Substitutions in a nanobody against RimM

The target was RimM, a ribosome maturation factor from Bacillota, and the sequence used may represent one domain of it. The site was a largely hydrophobic surface of strands, bordered by loops and a little helix.

Target sequence: MEKRIKVGKITSTHGVKGEVKVYPLTDFPARFNKGNKVYLGEEQLTIERSRPQKNLFILKFAGFDNINDILKFKDKYLEIDKEQLVPLEEGEYYIFDIIDCEVYDDSDNLIGVVTSVFSTGSNDVYVVKGENKEYLIPAIESVISSVDIESKKITITPIAGLLE

Starting nanobody: DVQLVESGGGLVQPGGSLRLSCAASGRTSSIEIQGWFRQAPGKEREFIGAIVVSSHFVLYALSEKGRFTISRDNSKNTLYLQMNSLRPEDTAVYYCAADSKTPPYGLGFDYWGQGTLVTVSS

Co-folded model of the target and the binder:
């Protein structure tokens, strides 16, 4: 499982000329731009055409021109190598590394587990599901004390009102 | 499919108050998080705050100075933004947004209303 990152799921065919509907599993939509390469199992495919449709993408892979060529792809995942990831700046993390991290306060009390991440436009917000409560934790320097991706542990410094 | 419709915008004098509403319809049971954003002319869209539907936990933008209150009536699937002590710089189109219970990562606000205009001027 290591080294490959799921970036989309093929949900159905589209038309008869080899297009598929893909549900994105990434918040980086340029991933599906024309010319980009993705994996389907061990096979690497090149995206020949790409267009958005609501919350899906309509993709066509080079060399797959007919519905009969792509029926076997339904319900399979599109993946990329870790090396295809967009480089991060200091203090940034990939969402897949943050998901499932345990979140602790500065007194080593478990707050919960990150179940999802959304962006405000200025910073990410971690959705943290605790035993009886959910929290929205802004991923900013004054709040995030440390992130250990390898141990899946995040420590926060709560500001007033953050955990209430 | 989720549809969001904002209402309650209009013209208000500085120091006044407005309460914006965002009615959600369609597959509303899939909504876990809703948020408010605004966009002033010529500026980038600005996050105001977000609410967890199930718990009513609210996160406000750090720039928020306590003039706005986010709440939700879950029985009506309606999100509210109470804005007090309004200033001319609060003039913007205000948008409500909702998540879509997507796969385990890469969540964002996938559903957006068309917005409601708030104008603060004498």
């Amino acid at each position: 499982m290591e080294k490959r990152i799921k970036v989309g799921k093929i949900t159905s065919t589209h038309g008869v000329k080899g297009e598929v509907k893909v549900y994105p599993l990434t918040d980086f939509p340029a991933r599906f731009n024309k010319g980009n390469k993705v994996y389907l199992g061990e096979e690497q495919l090149t995206i020949e055409r790409s267009r958005p449709q609501k919350n899906l993408f309509i993709l066509k892979f080079a060399g797959f021109d007919n519905i009969n060529d792509i029926l076997k792809f339904k319900d399979k995942y599109l993946e990329i190598d870790k090396e295809q990831l967009v480089p991060l700046e200091e203090g940034e993390y990939y969402i897949f590394d943050i998901i499932d991290c345990e979140v602790y306060d500065d007194s080593d009390n478990l707050i919960g587990v990150v179940t999802s991440v959304f962006s405000t436009g200025s910073n990410d917000v971690y959705v943290v599901k605790g035993e009886n409560k959910e929290y929205l934790i802004p991923a900013i320097e004054s709040v995030i004390s440390s992130v250990d991706i390898e141990s899946k542990k995040i420590t926060i410094t709560p500001i007033a009102g953050l955990l209430e | 499919d989720v549809q969001l419709v904002e209402s309650g915008g209009g013209l208000v004098q500085p120091g006044g108050s407005l309460r914006l509403s965002c009615a959600a319809s369609g597959r509303t049971s899939s909504i876990e998080i809703q948020g408010w954003f605004r966009q002033a002319p010529g500026k980038e869209r600005e996050f105001i705050g977000a609410i967890v539907v199930s718990s009513h936990f609210v996160l406000y933008a750090l720039s928020e100075k306590g003039r706005f209150t986010i709440s939700r009536d879950n029985s009506k699937n309606t999100l509210y933004l109470q804005m007090n002590s309004l200033r001319p710089e609060d003039t913007a189109v205000y948008y409500c947004a909702a998540d879509s219970k997507t796969p385990p990562y890469g969540l964002g606000f996938d559903y957006w209303g068309q917005g409601t205009l708030v104008t603060v001027s004498s």

All structures and outcomes were computed rather than measured, with each effect judged by comparing predicted interfaces. Residues are numbered sequentially along each chain, not by an antibody scheme. Each mutant was made from, and compared with, the best design so far, called the baseline. Substitutions always refer to the binder, whose variable loops are CDR1, CDR2 and CDR3.

The first mutant, F109S, replaced a CDR3 phenylalanine that rested against target F118. It ranked worse, and the binder could no longer be placed with confidence. A small, polar serine probably could not replace the contact between aromatic rings.

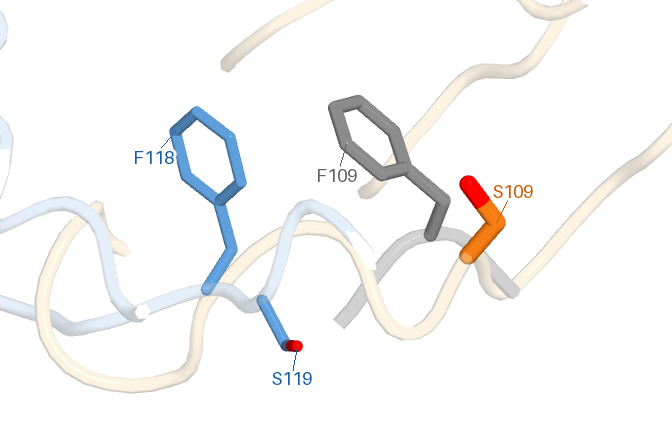
F109S laid onto the baseline pose near target F118 and S119, with the old side chain gray, the new one orange and target residues blue. Only one of the repeated predictions is pictured each time, with dashes for its possible hydrogen bonds; only those that persist from model to model count as bonds in the text.

P103V altered a CDR3 proline lying against target Y23 and L25. The ranking hardly moved, and proline stayed. Valine met the same residues, suggesting that these contacts did not require the proline ring.

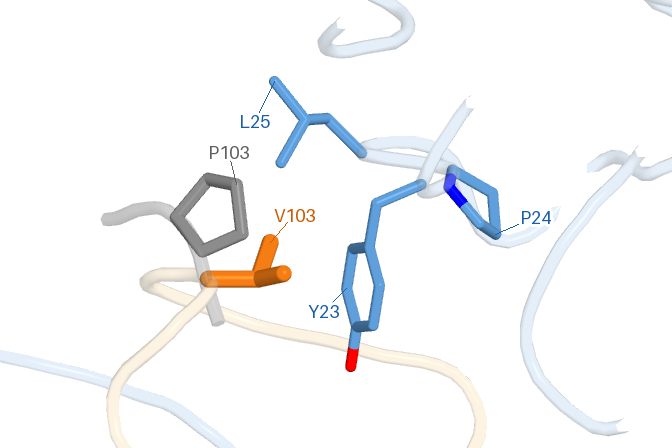
P103V beside target Y23, P24 and L25.

In CDR1, I33L changed a side chain that contacted target F118 and V127. This mutant ranked worse and yielded no reliable pose. Leucine matches isoleucine in size and hydrophobicity but branches differently, so shape may have mattered here.

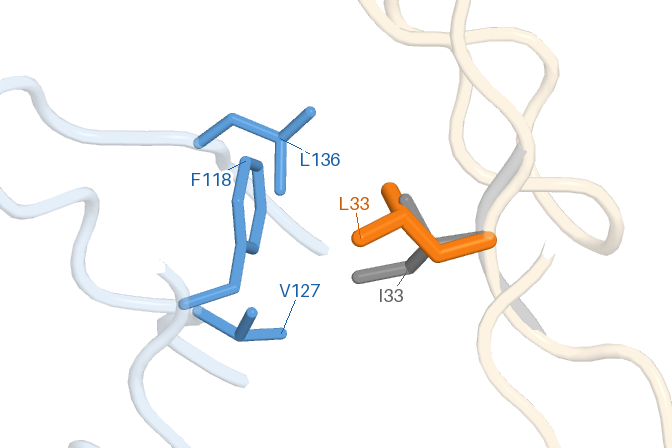
I33L laid onto the baseline pose, with target F118, V127 and L136.

P103I returned to the proline next to target Y23 and L25. It ranked about level with the baseline and was not kept. Isoleucine only grazed L25, which suggested that close packing at this position contributed little.

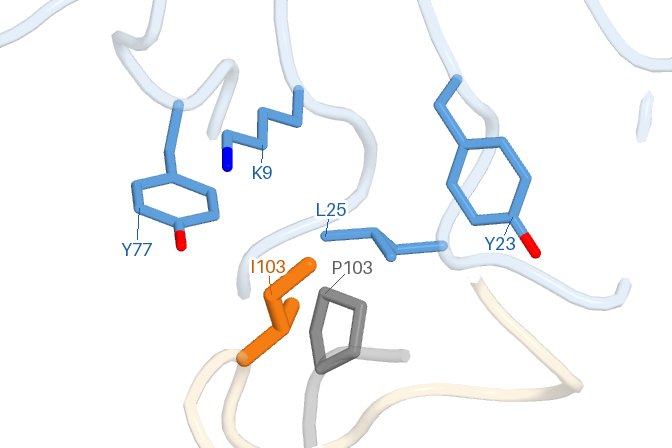
P103I with target K9, Y23, L25 and Y77.

G106Y put a tyrosine in CDR3 where glycine had lightly brushed target I95 and V117. It ranked better and became the baseline. The tyrosine settled against I95, although binder Y105 lost that same partner and binder I33 lost target V127. The ring probably covered hydrophobic surface that glycine, lacking a side chain, had left open.

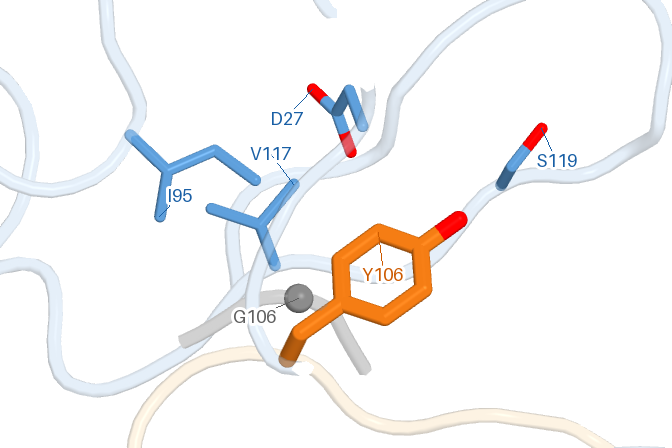
G106Y among target D27, I95, V117 and S119.

T102W exchanged a CDR3 threonine in contact with target Y23 for tryptophan. The mutant ranked far worse, and no dependable placement emerged. The bulky ring may have disrupted the loop, but there were no contacts to confirm this.

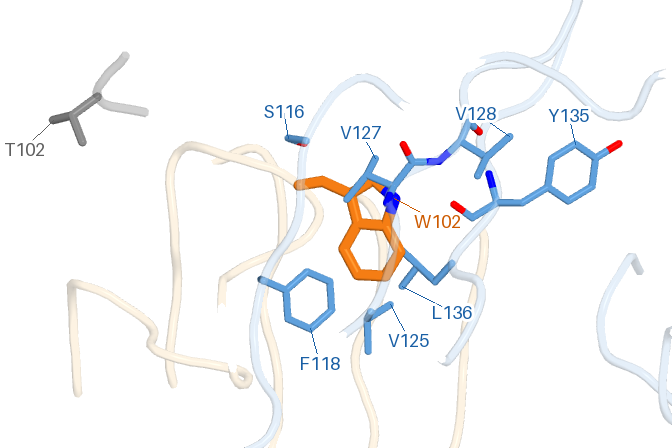
T102W laid onto the baseline pose, with target residues including F118, V125, V127 and L136.

P104R replaced a CDR3 proline that only skimmed target T115 and S116. The result ranked better, and the substitution was carried forward with G106Y. Arginine made just a glancing contact with target L25, while binder Y106 gained target D27 and binder D110 lost a hydrogen bond to target Y23. Arginine's own contact did not explain the gain; removing proline may have let the loop sit differently.

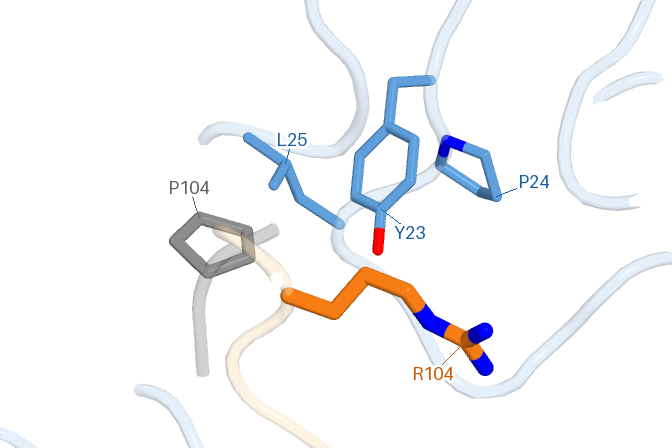
P104R near target Y23, P24 and L25, with the old binder laid onto the new pose.

E32H changed a CDR1 glutamate that had no consistent contact with the target. It ranked worse. Histidine lay against target E134 and hydrogen-bonded to it, and binder I33 regained target V127. However, binder L107 traded target S116 for D27 and I95 and lost its backbone hydrogen bond with target V117. That disturbance in CDR3 may have outweighed the local gain.

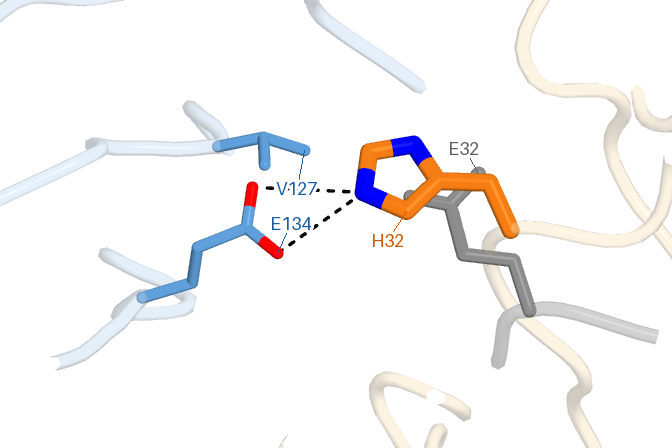
E32H beside target V127 and E134.

F57K placed lysine in CDR2, where phenylalanine had spread across target K133, E134, Y135, L136, L162, L163 and E164. The ranking was worse. Of that patch, lysine retained only L136. Binder A50 gained target F118 and binder S55 hydrogen-bonded to E134, but CDR3 lost contacts with target Y23 and D27. A flexible, charged chain was probably a poor substitute for a broad ring.

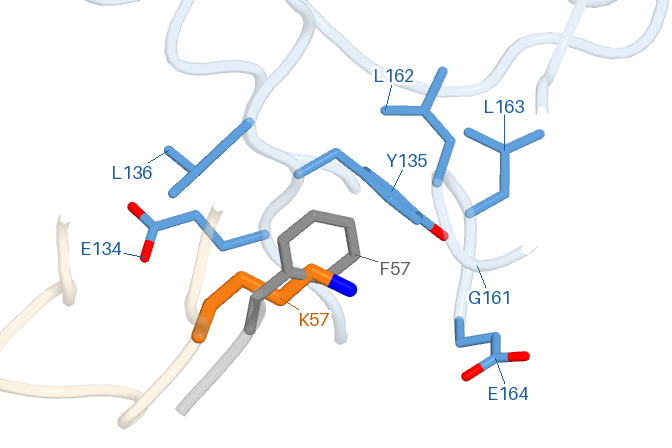
F57K with target residues including E134, Y135, L136, L162 and L163.

A50W enlarged a CDR2 alanine that was just within reach of target F118 and L136. It ranked far worse, leaving the pose uncertain. There was probably too little room for tryptophan: a light contact need not mean that a cavity is waiting to be filled.

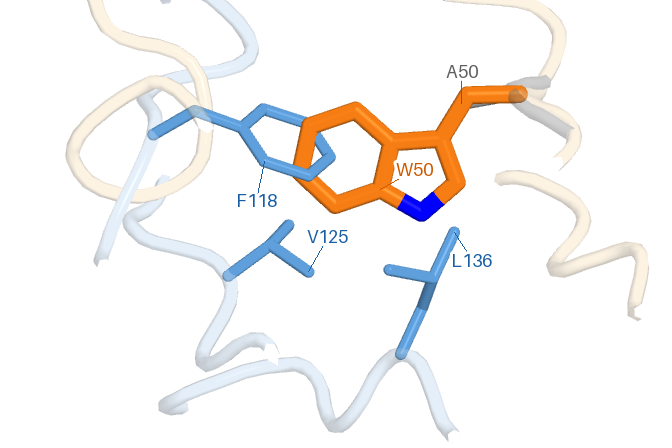
A50W laid onto the baseline pose, with target F118, V125 and L136.

T102R revisited the CDR3 threonine, which in this baseline only brushed target Y23. The mutant ranked worse. Arginine hydrogen-bonded to Y23, and binder R104 formed a salt bridge with target D100, but binder Y105, Y106 and L107 lost their packing against target I99, D27 and S116, respectively. Together with T102W, this suggested that large side chains here unsettled the loop.

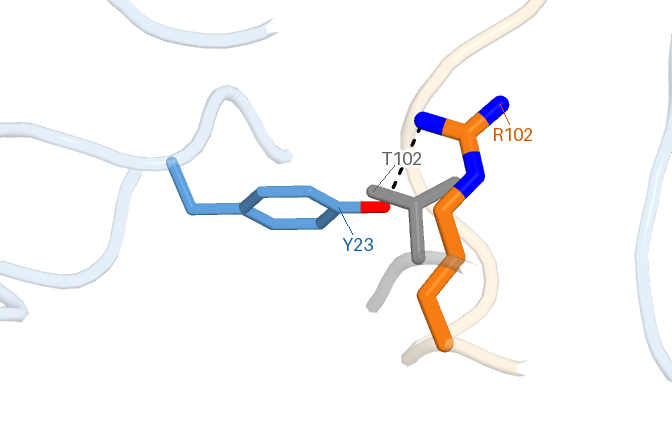
T102R beside target Y23.

Y105M replaced a CDR3 tyrosine that leaned on target I99 and shared a backbone hydrogen bond with target V117. The ranking was essentially unchanged, so tyrosine remained. Methionine contacted target L25 instead, and that hydrophobic contact may have offset what was lost.

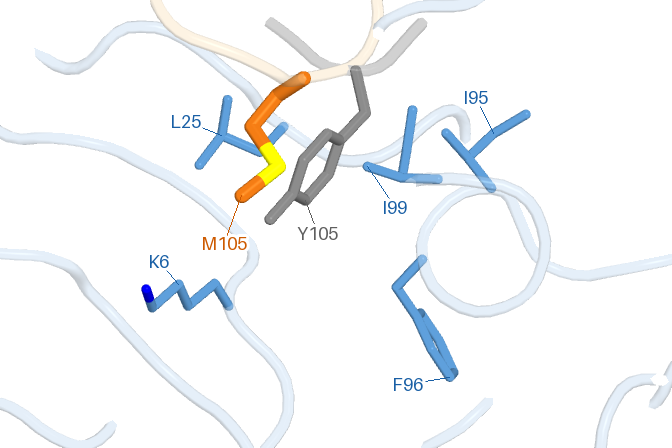
Y105M with target residues including L25, I95, F96 and I99.

F57L put leucine in place of the CDR2 ring spanning target K133 to L136 and L162 to E164. It ranked worse than the baseline. Leucine held E134, Y135 and L136 but not the rest, and the pose shifted. Among other changes, binder V52 and S54 lost E134, and binder L59 lost target P138. Since both lysine and leucine fell short, this patch probably needed the breadth of the ring as well as its hydrophobicity.

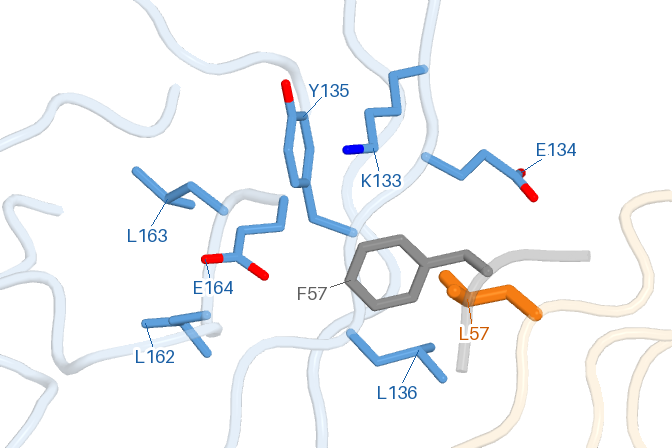
F57L against target K133 to L136 and L162 to E164.

D99I changed a CDR3 aspartate that lacked any stable target contact. This one ranked better and joined the baseline. Isoleucine packed against target F118, and the pose moved. Binder I33 reached target V127, binder L107 reached target I95, and the backbone of binder F109 hydrogen-bonded to target Y23, while binder P103 lost target Y23 and L25 and binder Y106 lost target D27. Replacing a charge with a nonpolar group plausibly extended the hydrophobic cluster around F118.

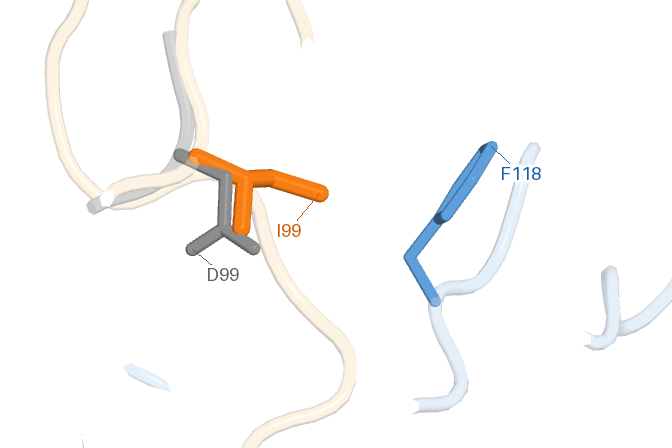
D99I beside target F118, with the old binder laid onto the new pose.

E32H was then made on this baseline, where the binder's glutamate sat near the like charge of target E134. It ranked better and was kept. Histidine again packed against E134 and hydrogen-bonded to it. As the pose shifted, binder R104, Y105 and Y106 gained target Y23, L25 and D27, respectively; binder I33 and L107 gave up their recent gains, and binder S54 lost its hydrogen bond to E134.

The two E32H mutants differed only by D99I, so the effect of histidine depended on its background. This time it probably relieved a repulsion, and the backbone bond between binder L107 and target V117 survived.

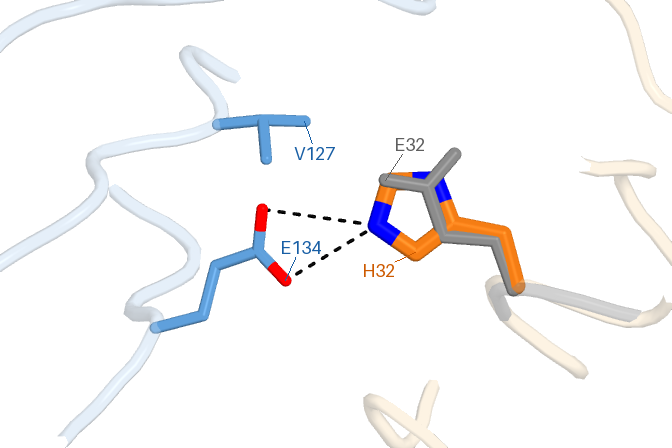
E32H near target V127 and E134, with the old binder laid onto the new pose.

R104H altered the CDR3 arginine, which now lay against target Y23 and hydrogen-bonded to it through its backbone. The two designs ranked about equally, and arginine was retained. Histidine still contacted Y23, while the backbone of binder Y106 supplied a hydrogen bond instead. Arginine's charge therefore seemed dispensable.

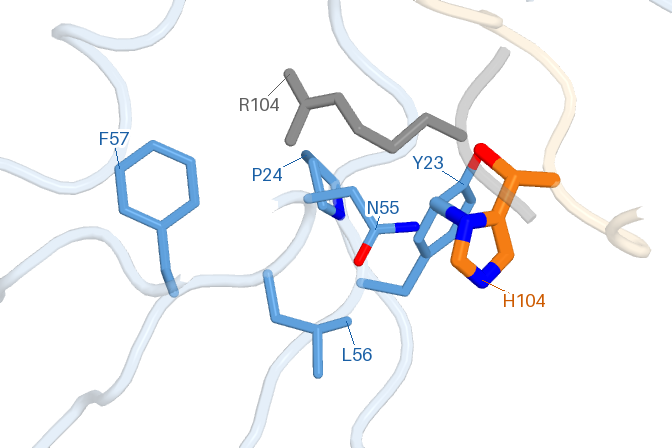
R104H with target residues including Y23, P24 and N55.

Y106R replaced the CDR3 tyrosine that touched target D27, I95 and V117 and hydrogen-bonded to target D124. It ranked worse. Arginine made only faint contact with target Y23, I95 and V117, and binder R104 no longer packed against Y23. Despite the nearby aspartates, an aromatic ring with a hydroxyl apparently suited this spot better than a positive charge.

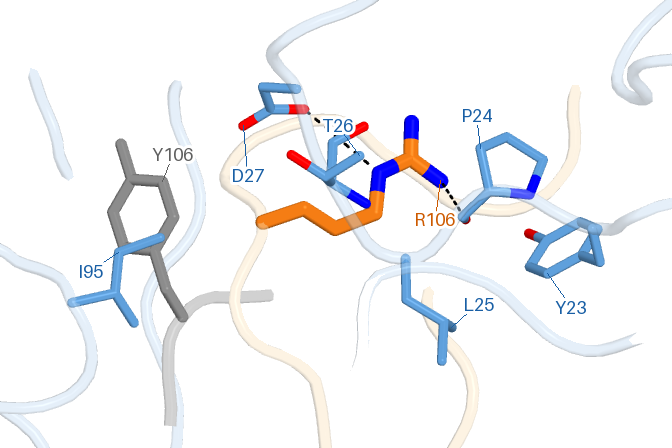
Y106R near target Y23, D27 and I95, with the old binder laid onto the new pose.

The best design carried E32H, D99I, P104R and G106Y. It ranked far better than the start, and its interface was predicted with confidence.

Final nanobody: DVQLVESGGGLVQPGGSLRLSCAASGRTSSIHIQGWFRQAPGKEREFIGAIVVSSHFVLYALSEKGRFTISRDNSKNTLYLQMNSLRPEDTAVYYCAAISKTPRYYLGFDYWGQGTLVTVSS

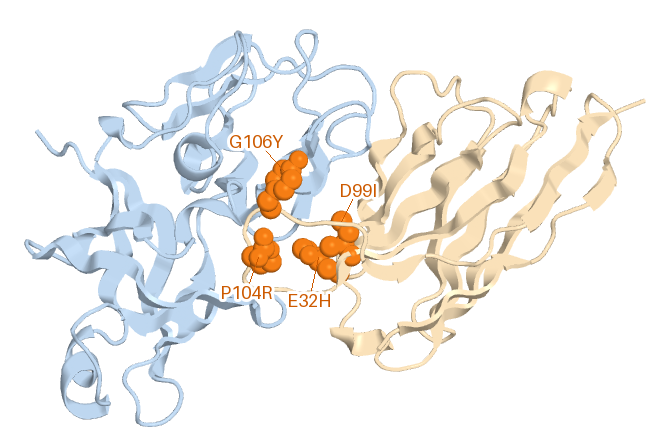
The final complex, with the target pale blue, the binder pale orange and side chains that differ from the start as orange spheres.

Overall, the predictions favored a binder that surrounded target F118 with well-fitted hydrophobic side chains: isoleucine at binder positions 33 and 99, and phenylalanine at 109. They also favored phenylalanine at 57, across the patch around target L136 and L162, and tyrosine at 106, against target I95 and within hydrogen-bonding reach of target D124. Histidine at 32 suited target E134, but only once D99I was present. The backbones of binder Y105 and L107 paired with target V117, while binder F47, V52, L59 and L62 supplied further packing, though these four were never varied.

Binder positions 103 and 105 tolerated the hydrophobic alternatives tried, and 104 did about equally well with arginine or histidine once proline was gone. The predictions disfavored bulky residues at 50 and 102, leucine at 33, and loss of the aromatic rings at 57, 106 and 109. New hydrogen bonds or salt bridges were not enough in mutants where binder L107 lost its packing against target S116.